Fitting a nanobody to a helical face of a putative pterin-4-alpha-carbinolamine dehydratase

This site on a Paenibacillaceae protein mixes charged and polar side chains with oily ones. A binder must cover the oily surfaces without stranding polar groups that lose their water. Structures and binding effects here are computed estimates that experiments would have to confirm.

Target: MGSQSVRLEPAVIDERLSELEGWERTDGQWIERVFRLNSFPAAIQWVNTIAEQAEVMNHHPRIVIDYKRVTVQLTTHDANGLTERDLFAARQFNARFETFG

Starting nanobody: QVQLQESGGGLVQPGGSLRLSCAASGSIGRIFLMGWYRQTPGNQRELVATILGSSTIKYADSLKGRFTISRENAENTVYLQMNSLKPEDTAIYYCKYEVLESPTYIEDYWGQGTQVTVSS

Folding the sequences together gives this model.
């Protein structure tokens, strides 16, 4: 039972996104970032790194792999929108990407 | 109330081997990362190796091939096997756990350190 399942207001999301490099709010109730890797094997390795984090957090993104580009999309289905869990996950993914490779 | 305790350090000759271990005491949440860092006098702690989640491993570039990190999931224990030790590996080695304490909060825990001394 996550205490952070409350849907956030758009203005709050927009303010928080200004601190999250590369993340944008998309149509509806999602945020996303495109991660660009130097090779397809690196892209796959990054996806596996995302998966490890998602499992620990018990919060899983939608992941689209287009060759060297990995698009990661986050939402909280139970809240029908974005919550603190989405922003936290985005921050963790950014932090790990800074040291990836 | 989590406390980390390293063991396995000591004095060893160049070319020798040591195996460090780190275990957590107390009730511990979900572990995000387990790792080893080292520090020499007058310098910042530097990364040696980490395990993210269950199996994603990273090593400091200069240490690849000589050191191996592993974990025992049932006991929340992390190990560092150090082979072909050199005098420049002399340092205090610290373990670090990053623990998910709530759905949106990670807390860092550090051990007190164990001395590794490599001298002829």
């Amino acid at each position: 039972m996550g205490s952070q399942s409350v849907r956030l207001e758009p203005a709050v999301i927009d303010e928080r996104l200004s601190e999250l490099e590369g993340w944008e709010r998309t149509d509806g109730q999602w945020i996303e970032r495109v991660f660009r890797l130097n090779s397809f094997p690196a892209a796959i390795q990054w996806v596996n790194t995302i998966a490890e984090q998602a499992e620990v957090m018990n919060h899983h993104p939608r992941i689209v792999i287009d060759y060297k580009r990995v698009t990661v999309q986050l939402t909280t289905h139970d809240a029908n929108g974005l919550t603190e869990r989405d922003l936290f996950a985005a921050r963790q993914f950014n932090a790990r990407f800074e040291t990836f490779g | 109330q989590v406390q980390l305790q390293e063991s396995g350090g000591g004095l060893v000759q160049p070319g020798g081997s040591l195996r460090l271990s780190c275990a957590a005491s107390g009730s511990i949440g979900r572990i995000f990362l387990m790792g080893w860092y080292r520090q020499t006098p007058g310098n910042q702690r530097e990364l040696v190796a980490t395990i993210l989640g269950s199996s994603t491993i990273k090593y400091a570039d200069s240490l690849k091939g000589r050191f191996t990190i592993s974990r025992e999931n049932a006991e929340n224990t992390v190990y560092l096997q150090m082979n072909s030790l050199k005098p420049e590996d002399t340092a205090i080695y610290y373990c670090k756990y990053e623990v998910l304490e709530s759905p949106t909060y990670i807390e860092d825990y550090w051990g007190q350190g164990t001395q590794v001394t490599v001298s002829s």

Numbering is sequential along each chain, not an antibody scheme. Each round alters the parent sequence, the best nanobody so far, and is judged against it.

1. S to G at position 55 replaces a CDR2 serine that hydrogen-bonds to target E52 through backbone and side chain. Is the variant a poorer binder? Result: yes, predicted to be far poorer, with no reliable pose. Glycine lacks the hydroxyl and may loosen the loop.

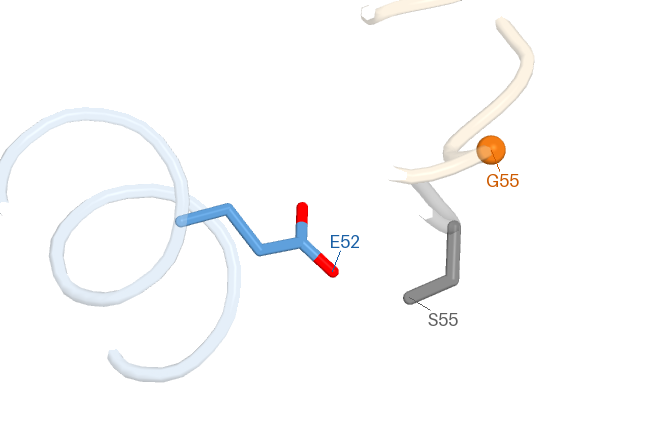
S to G at position 55 near target E52, with old side chains gray, new ones orange and target residues blue. Dashes in these pictures mark polar contacts in a single prediction; the discussion ignores those that don't recur across predictions.

2. K to N at position 58 shortens a CDR2 residue that hydrogen-bonds to the backbone of target T99. Which way does affinity shift? Result: neither; predicted affinity is about unchanged, and the parent stays. Asparagine makes no lasting contact, and binder S55 loses its backbone bond, so both bonds seem dispensable.

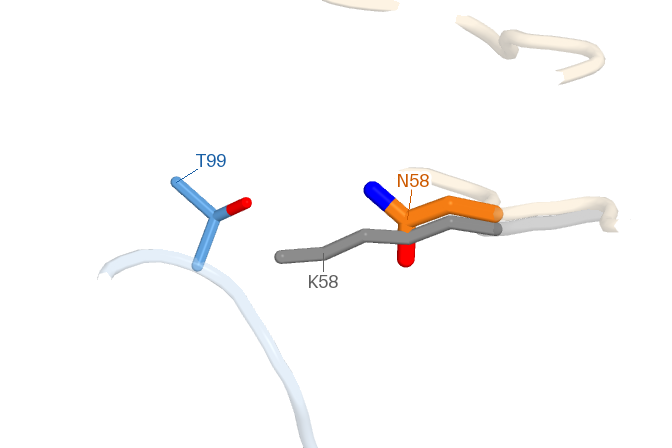
K to N at position 58 near target T99.

3. R to K at position 30, T to V at 104 and I to L at 106 come together. In CDR1, R30 bonds to the backbone of target E55 and V56; in CDR3, T104 lies against target Q4, E84, R85 and F88, and I106 against F88. Could you check whether this makes a stronger partner? Result: yes, a stronger predicted partner, and the new parent. The same contacts persist, though binder S55 loses its backbone bond. Valine may suit the aromatic F88 better than threonine, but no replacement is tested alone.

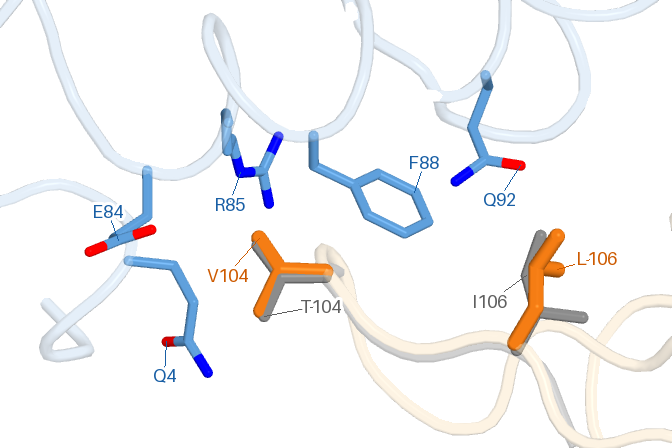
T to V at position 104 and I to L at 106 near target Q4, E84, R85 and F88.

4. Next come L to Q at position 33, L to Y at 52, E to L at 98 and P to D at 103. L33 grazes target R96, L52 touches Q53 and R96, E98 forms a salt bridge with R96, and P103 meets R85. Claim: this binds better. Agree? Result: disagree; predicted binding is far worse, without a dependable pose. Removing the salt bridge is one plausible cause.

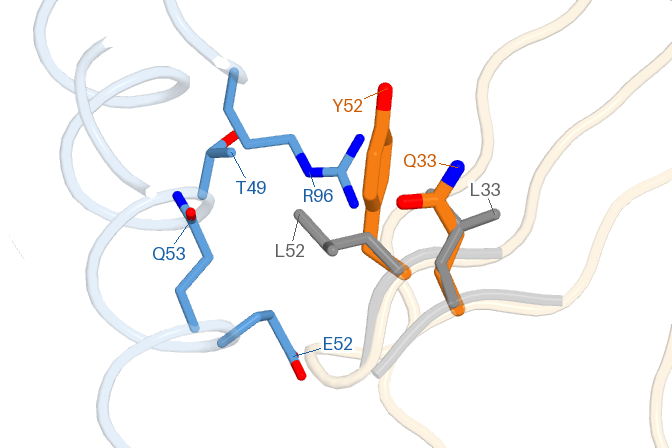
L to Y at position 52 and L to Q at 33, overlaid on the parent's pose near target Q53 and R96.

5. S to T at position 54, K to R at 58 and P to T at 103 alter residues touching target E52, T99 and R85, respectively. Does affinity stay intact? Result: no, predicted affinity drops. T54 keeps only its backbone bond, R58 touches T99 without bonding, and T103 still meets R85. Those lost bonds may matter, although binder S55 regains its backbone bond.

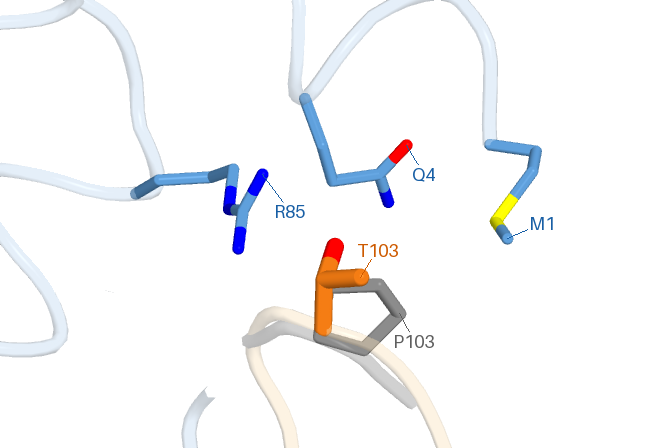
P to T at position 103 near target Q4 and R85.

6. T to V at position 56 changes a CDR2 residue that only brushes target T49 and E52. Is this a poorer binder? Result: no, it is predicted to bind better and becomes the parent. Valine rests against E52, probably covering its carbon stem with a methyl where threonine had a hydroxyl. Binder P103 loses contact with target R85.

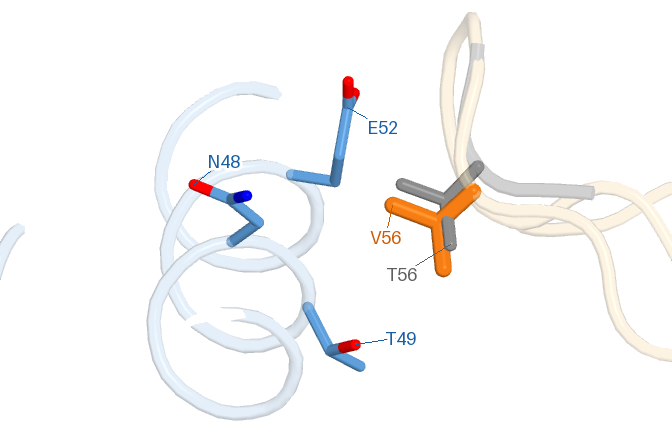
T to V at binder position 56 near target T49 and E52.

7. Take I to L at position 31, L to I at 52, S to P at 55 and V to P at 104. I31 grazes target V56, L52 touches Q53 and R96, S55 bonds to E52, and V104 contacts F88 and its neighbors. Which way does affinity move? Result: predicted affinity falls steeply, and no convincing pose emerges. Proline removes the hydroxyl at 55 and could distort either loop.

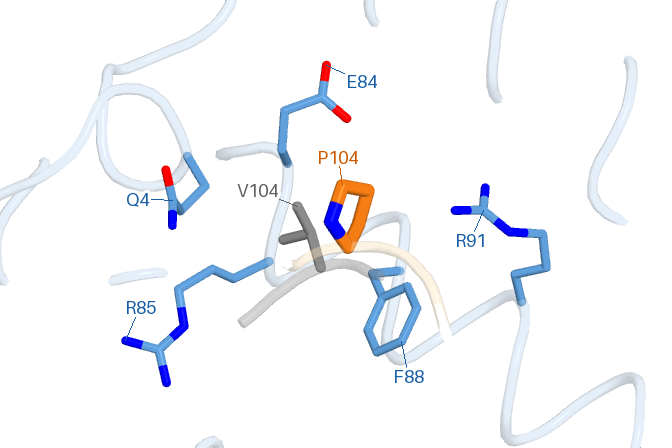
V to P at position 104, overlaid on the parent's pose near target E84, R85 and F88.

8. Now consider I to L at position 31, L to W at 52, S to K at 54 and E to W at 98. The old residues meet target V56, Q53 and R96, E52, and R96, respectively. Is this a stronger partner? Result: no, a far weaker one in prediction, with no trustworthy pose. Two tryptophans may crowd the interface, while a hydroxyl and the salt-bridging acid disappear.

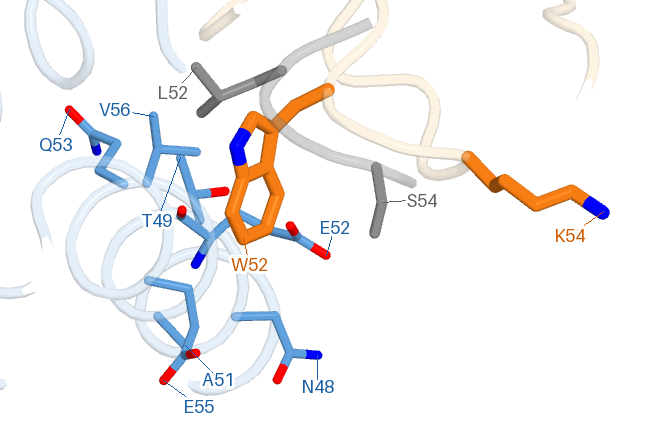
L to W at position 52 and S to K at 54, overlaid on the parent's pose near target E52 and Q53.

9. F to L at position 32 accompanies V to L at 99, E to M at 101 and Y to H at 105. F32 covers target Q53, V56, M57 and Q92, Y105 skims F88, and the others make no steady contact. Claim: this binds better. Agree? Result: agree; predicted binding improves, giving a new parent. L32 touches only Q53 and V56, binder L52 trades Q53 for T49 and E52, and binder P103 trades Q4 for R85. The smaller residue may let the loops settle differently, but credit cannot be assigned.

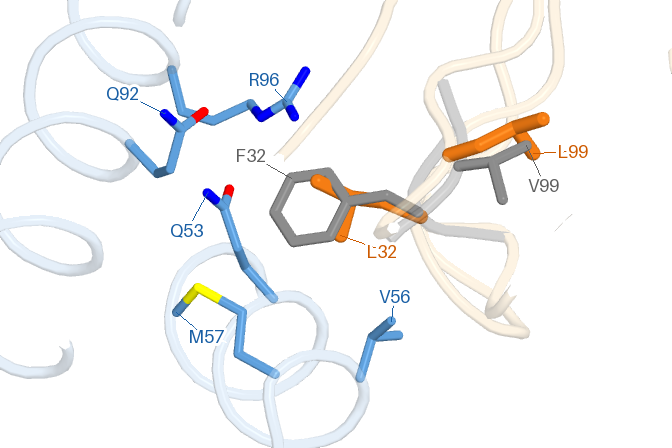
F to L at position 32 and V to L at 99 near target Q53, V56 and M57.

10. L to F at position 32, L to Y at 52, K to R at 58 and L to V at 106 follow. L32 touches target Q53 and V56; L52 touches T49, E52 and R96; K58 bonds to T99; L106 meets F88. Is affinity preserved? Result: no, predicted affinity drops sharply. F32 regains its wider contacts, but Y52 leaves E52, binder K30 loses its bond to target V56, and binder L100 leaves M57. The rings may displace neighboring loops.

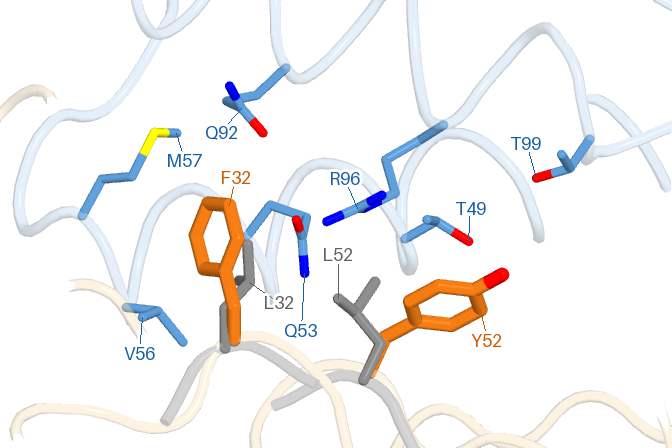
L to F at position 32 and L to Y at 52 near target T49, Q53, V56 and R96.

11. L to K at position 32, L to V at 100 and V to N at 104 alter contacts with target Q53 and V56; V56, M57 and F88; and Q4, E84, R85 and F88, respectively. Is this a poorer binder? Result: yes, far poorer as modelled, with no settled pose. Polar groups and a shorter side chain probably cover the oily patch badly.

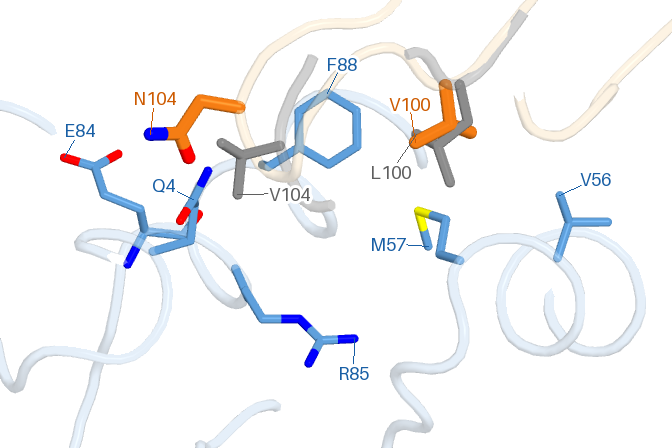
V to N at position 104 and L to V at 100, overlaid on the parent's pose near target V56, M57 and F88.

12. S to D at position 54, S to L at 55 and L to R at 100 replace both serines bonding to target E52 and the leucine on V56, M57 and F88. Where does affinity go? Result: far downward in prediction, without a credible pose. Aspartate may repel E52, leucine offers no hydroxyl, and arginine brings charge to an oily surface.

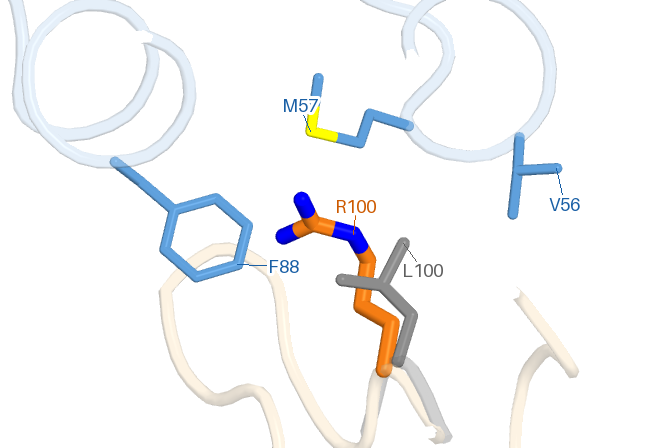
L to R at position 100, overlaid on the parent's pose near target V56, M57 and F88.

13. Try I to L at position 31, L to V at 33, S to T at 54 and P to V at 103. The first two graze target V56 and R96, S54 bonds to E52, and P103 touches R85. Does the target gain a stronger partner? Result: no, a much weaker predicted one. These contacts survive and V103 adds target Q4, so contacts do not explain the loss.

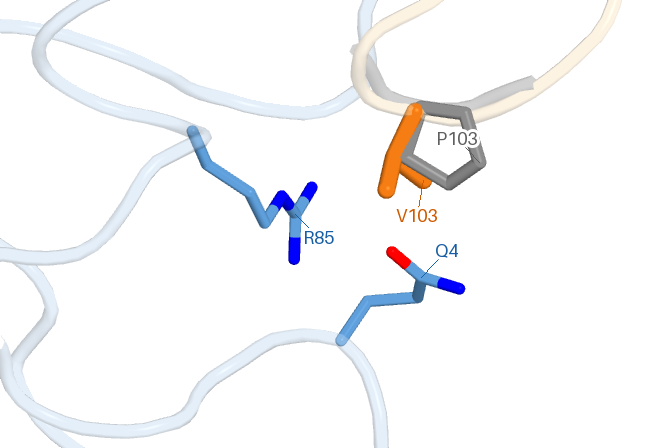
P to V at position 103 near target Q4 and R85.

14. L to Y at position 32, L to F at 100 and V to F at 104 put rings where aliphatic residues cover target Q53, V56, M57, F88 and their surroundings. Claim: this binds better. Agree? Result: disagree; modelled binding is far worse. Y32 hydrogen-bonds to Q53 and F100 keeps leucine's partners, but F104 loses target Q4 and E84. The rings may be too bulky.

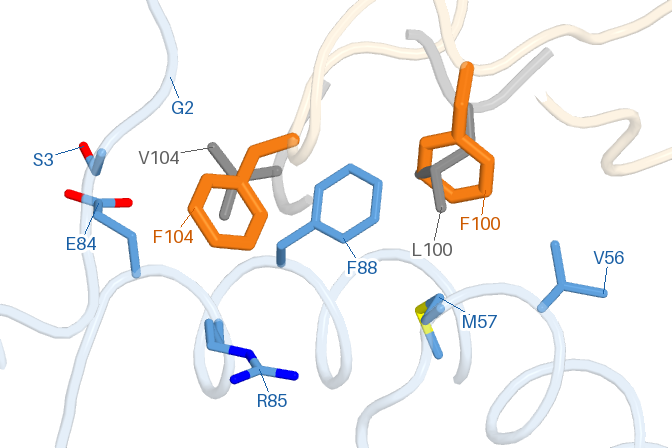
V to F at position 104 and L to F at 100 near target V56, M57, R85 and F88.

15. Consider L to E at position 33, L to W at 52, L to Y at 100 and H to R at 105. L33 and H105 skim target R96 and F88; L52 touches T49, E52 and R96; L100 covers V56, M57 and F88. Does affinity hold? Result: no, predicted affinity plunges, and the pose is uncertain. Crowding or the new charges could be responsible.

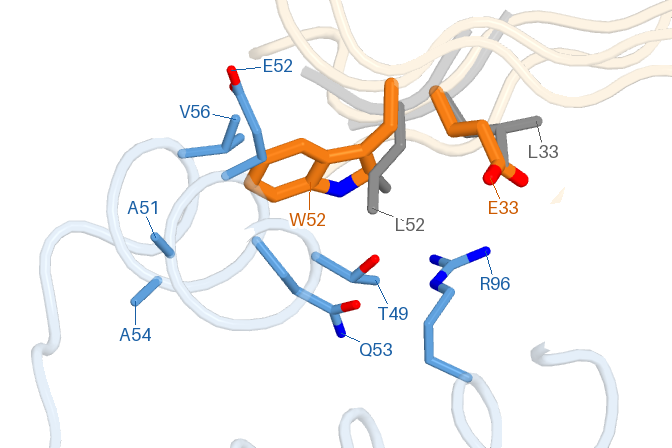
L to W at position 52 and L to E at 33, overlaid on the parent's pose near target T49, E52 and R96.

16. L to W at position 100 alone enlarges the residue on target V56, M57 and F88. Is this a poorer binder? Result: yes, predicted to be far poorer. Tryptophan touches the same three residues, but binder K30 loses its bond to target V56 and binder L106 leaves F88. Its bulk probably pushes these neighbors away.

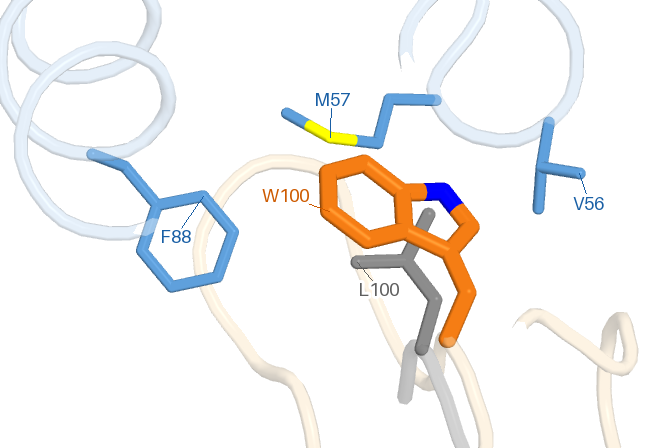
L to W at position 100 near target V56, M57 and F88.

17. L to Y at position 33, E to I at 98, H to I at 105 and L to G at 106 come together. L33 grazes target R96, E98 pairs with it, H105 skims F88, and L106 rests on F88. Which way does affinity shift? Result: steeply downward in prediction, with no reliable pose. Losing both the salt bridge and leucine's cover of F88 may explain it.

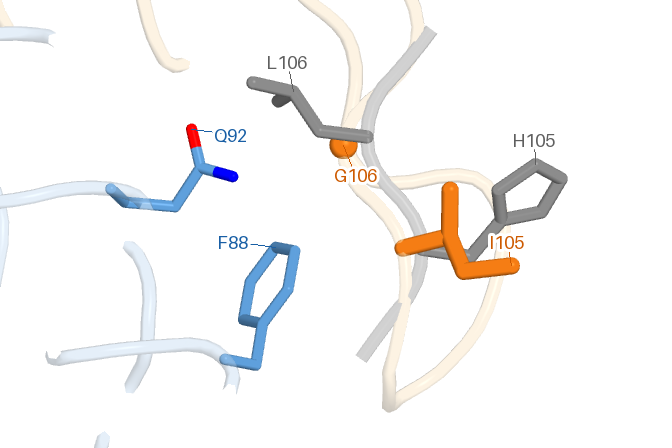
L to G at position 106 and H to I at 105, overlaid on the parent's pose near target F88 and Q92.

The best design carries the replacements from rounds 3, 6 and 9. It is predicted to bind far better than the start, with moderate confidence in its interface.

Final nanobody: QVQLQESGGGLVQPGGSLRLSCAASGSIGKILLMGWYRQTPGNQRELVATILGSSVIKYADSLKGRFTISRENAENTVYLQMNSLKPEDTAIYYCKYELLMSPVHLEDYWGQGTQVTVSS

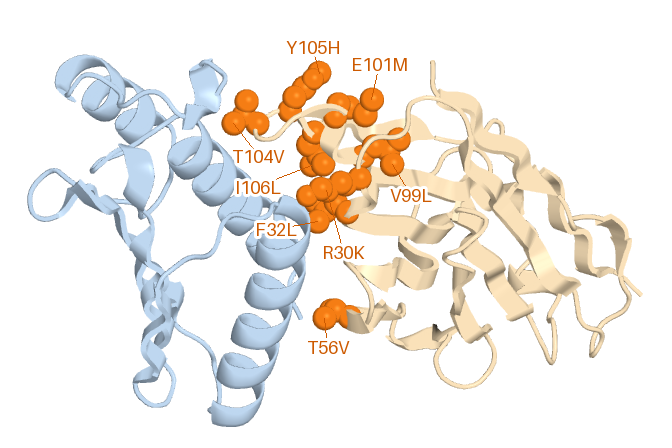
The final complex, target pale blue and binder pale orange, with changed side chains as orange spheres.

The predictions favor medium-sized aliphatic side chains across target V56, M57 and F88, supplied by binder L32, L100, V104 and L106. Around target E52 they favor serines at 54 and 55 for hydrogen bonding, flanked by leucine at 52 and valine at 56. Binder E98 pairs with target R96 and K30 bonds to the backbone of target V56, while the bond from binder K58 seems optional.

The predictions most directly discourage glycine at 55 and tryptophan at 100. Rings at 52 or 104, charge on the oily patch and removal of E98 also look unfavorable, though only combined replacements test them. Fit appears to matter more to this target than side-chain size.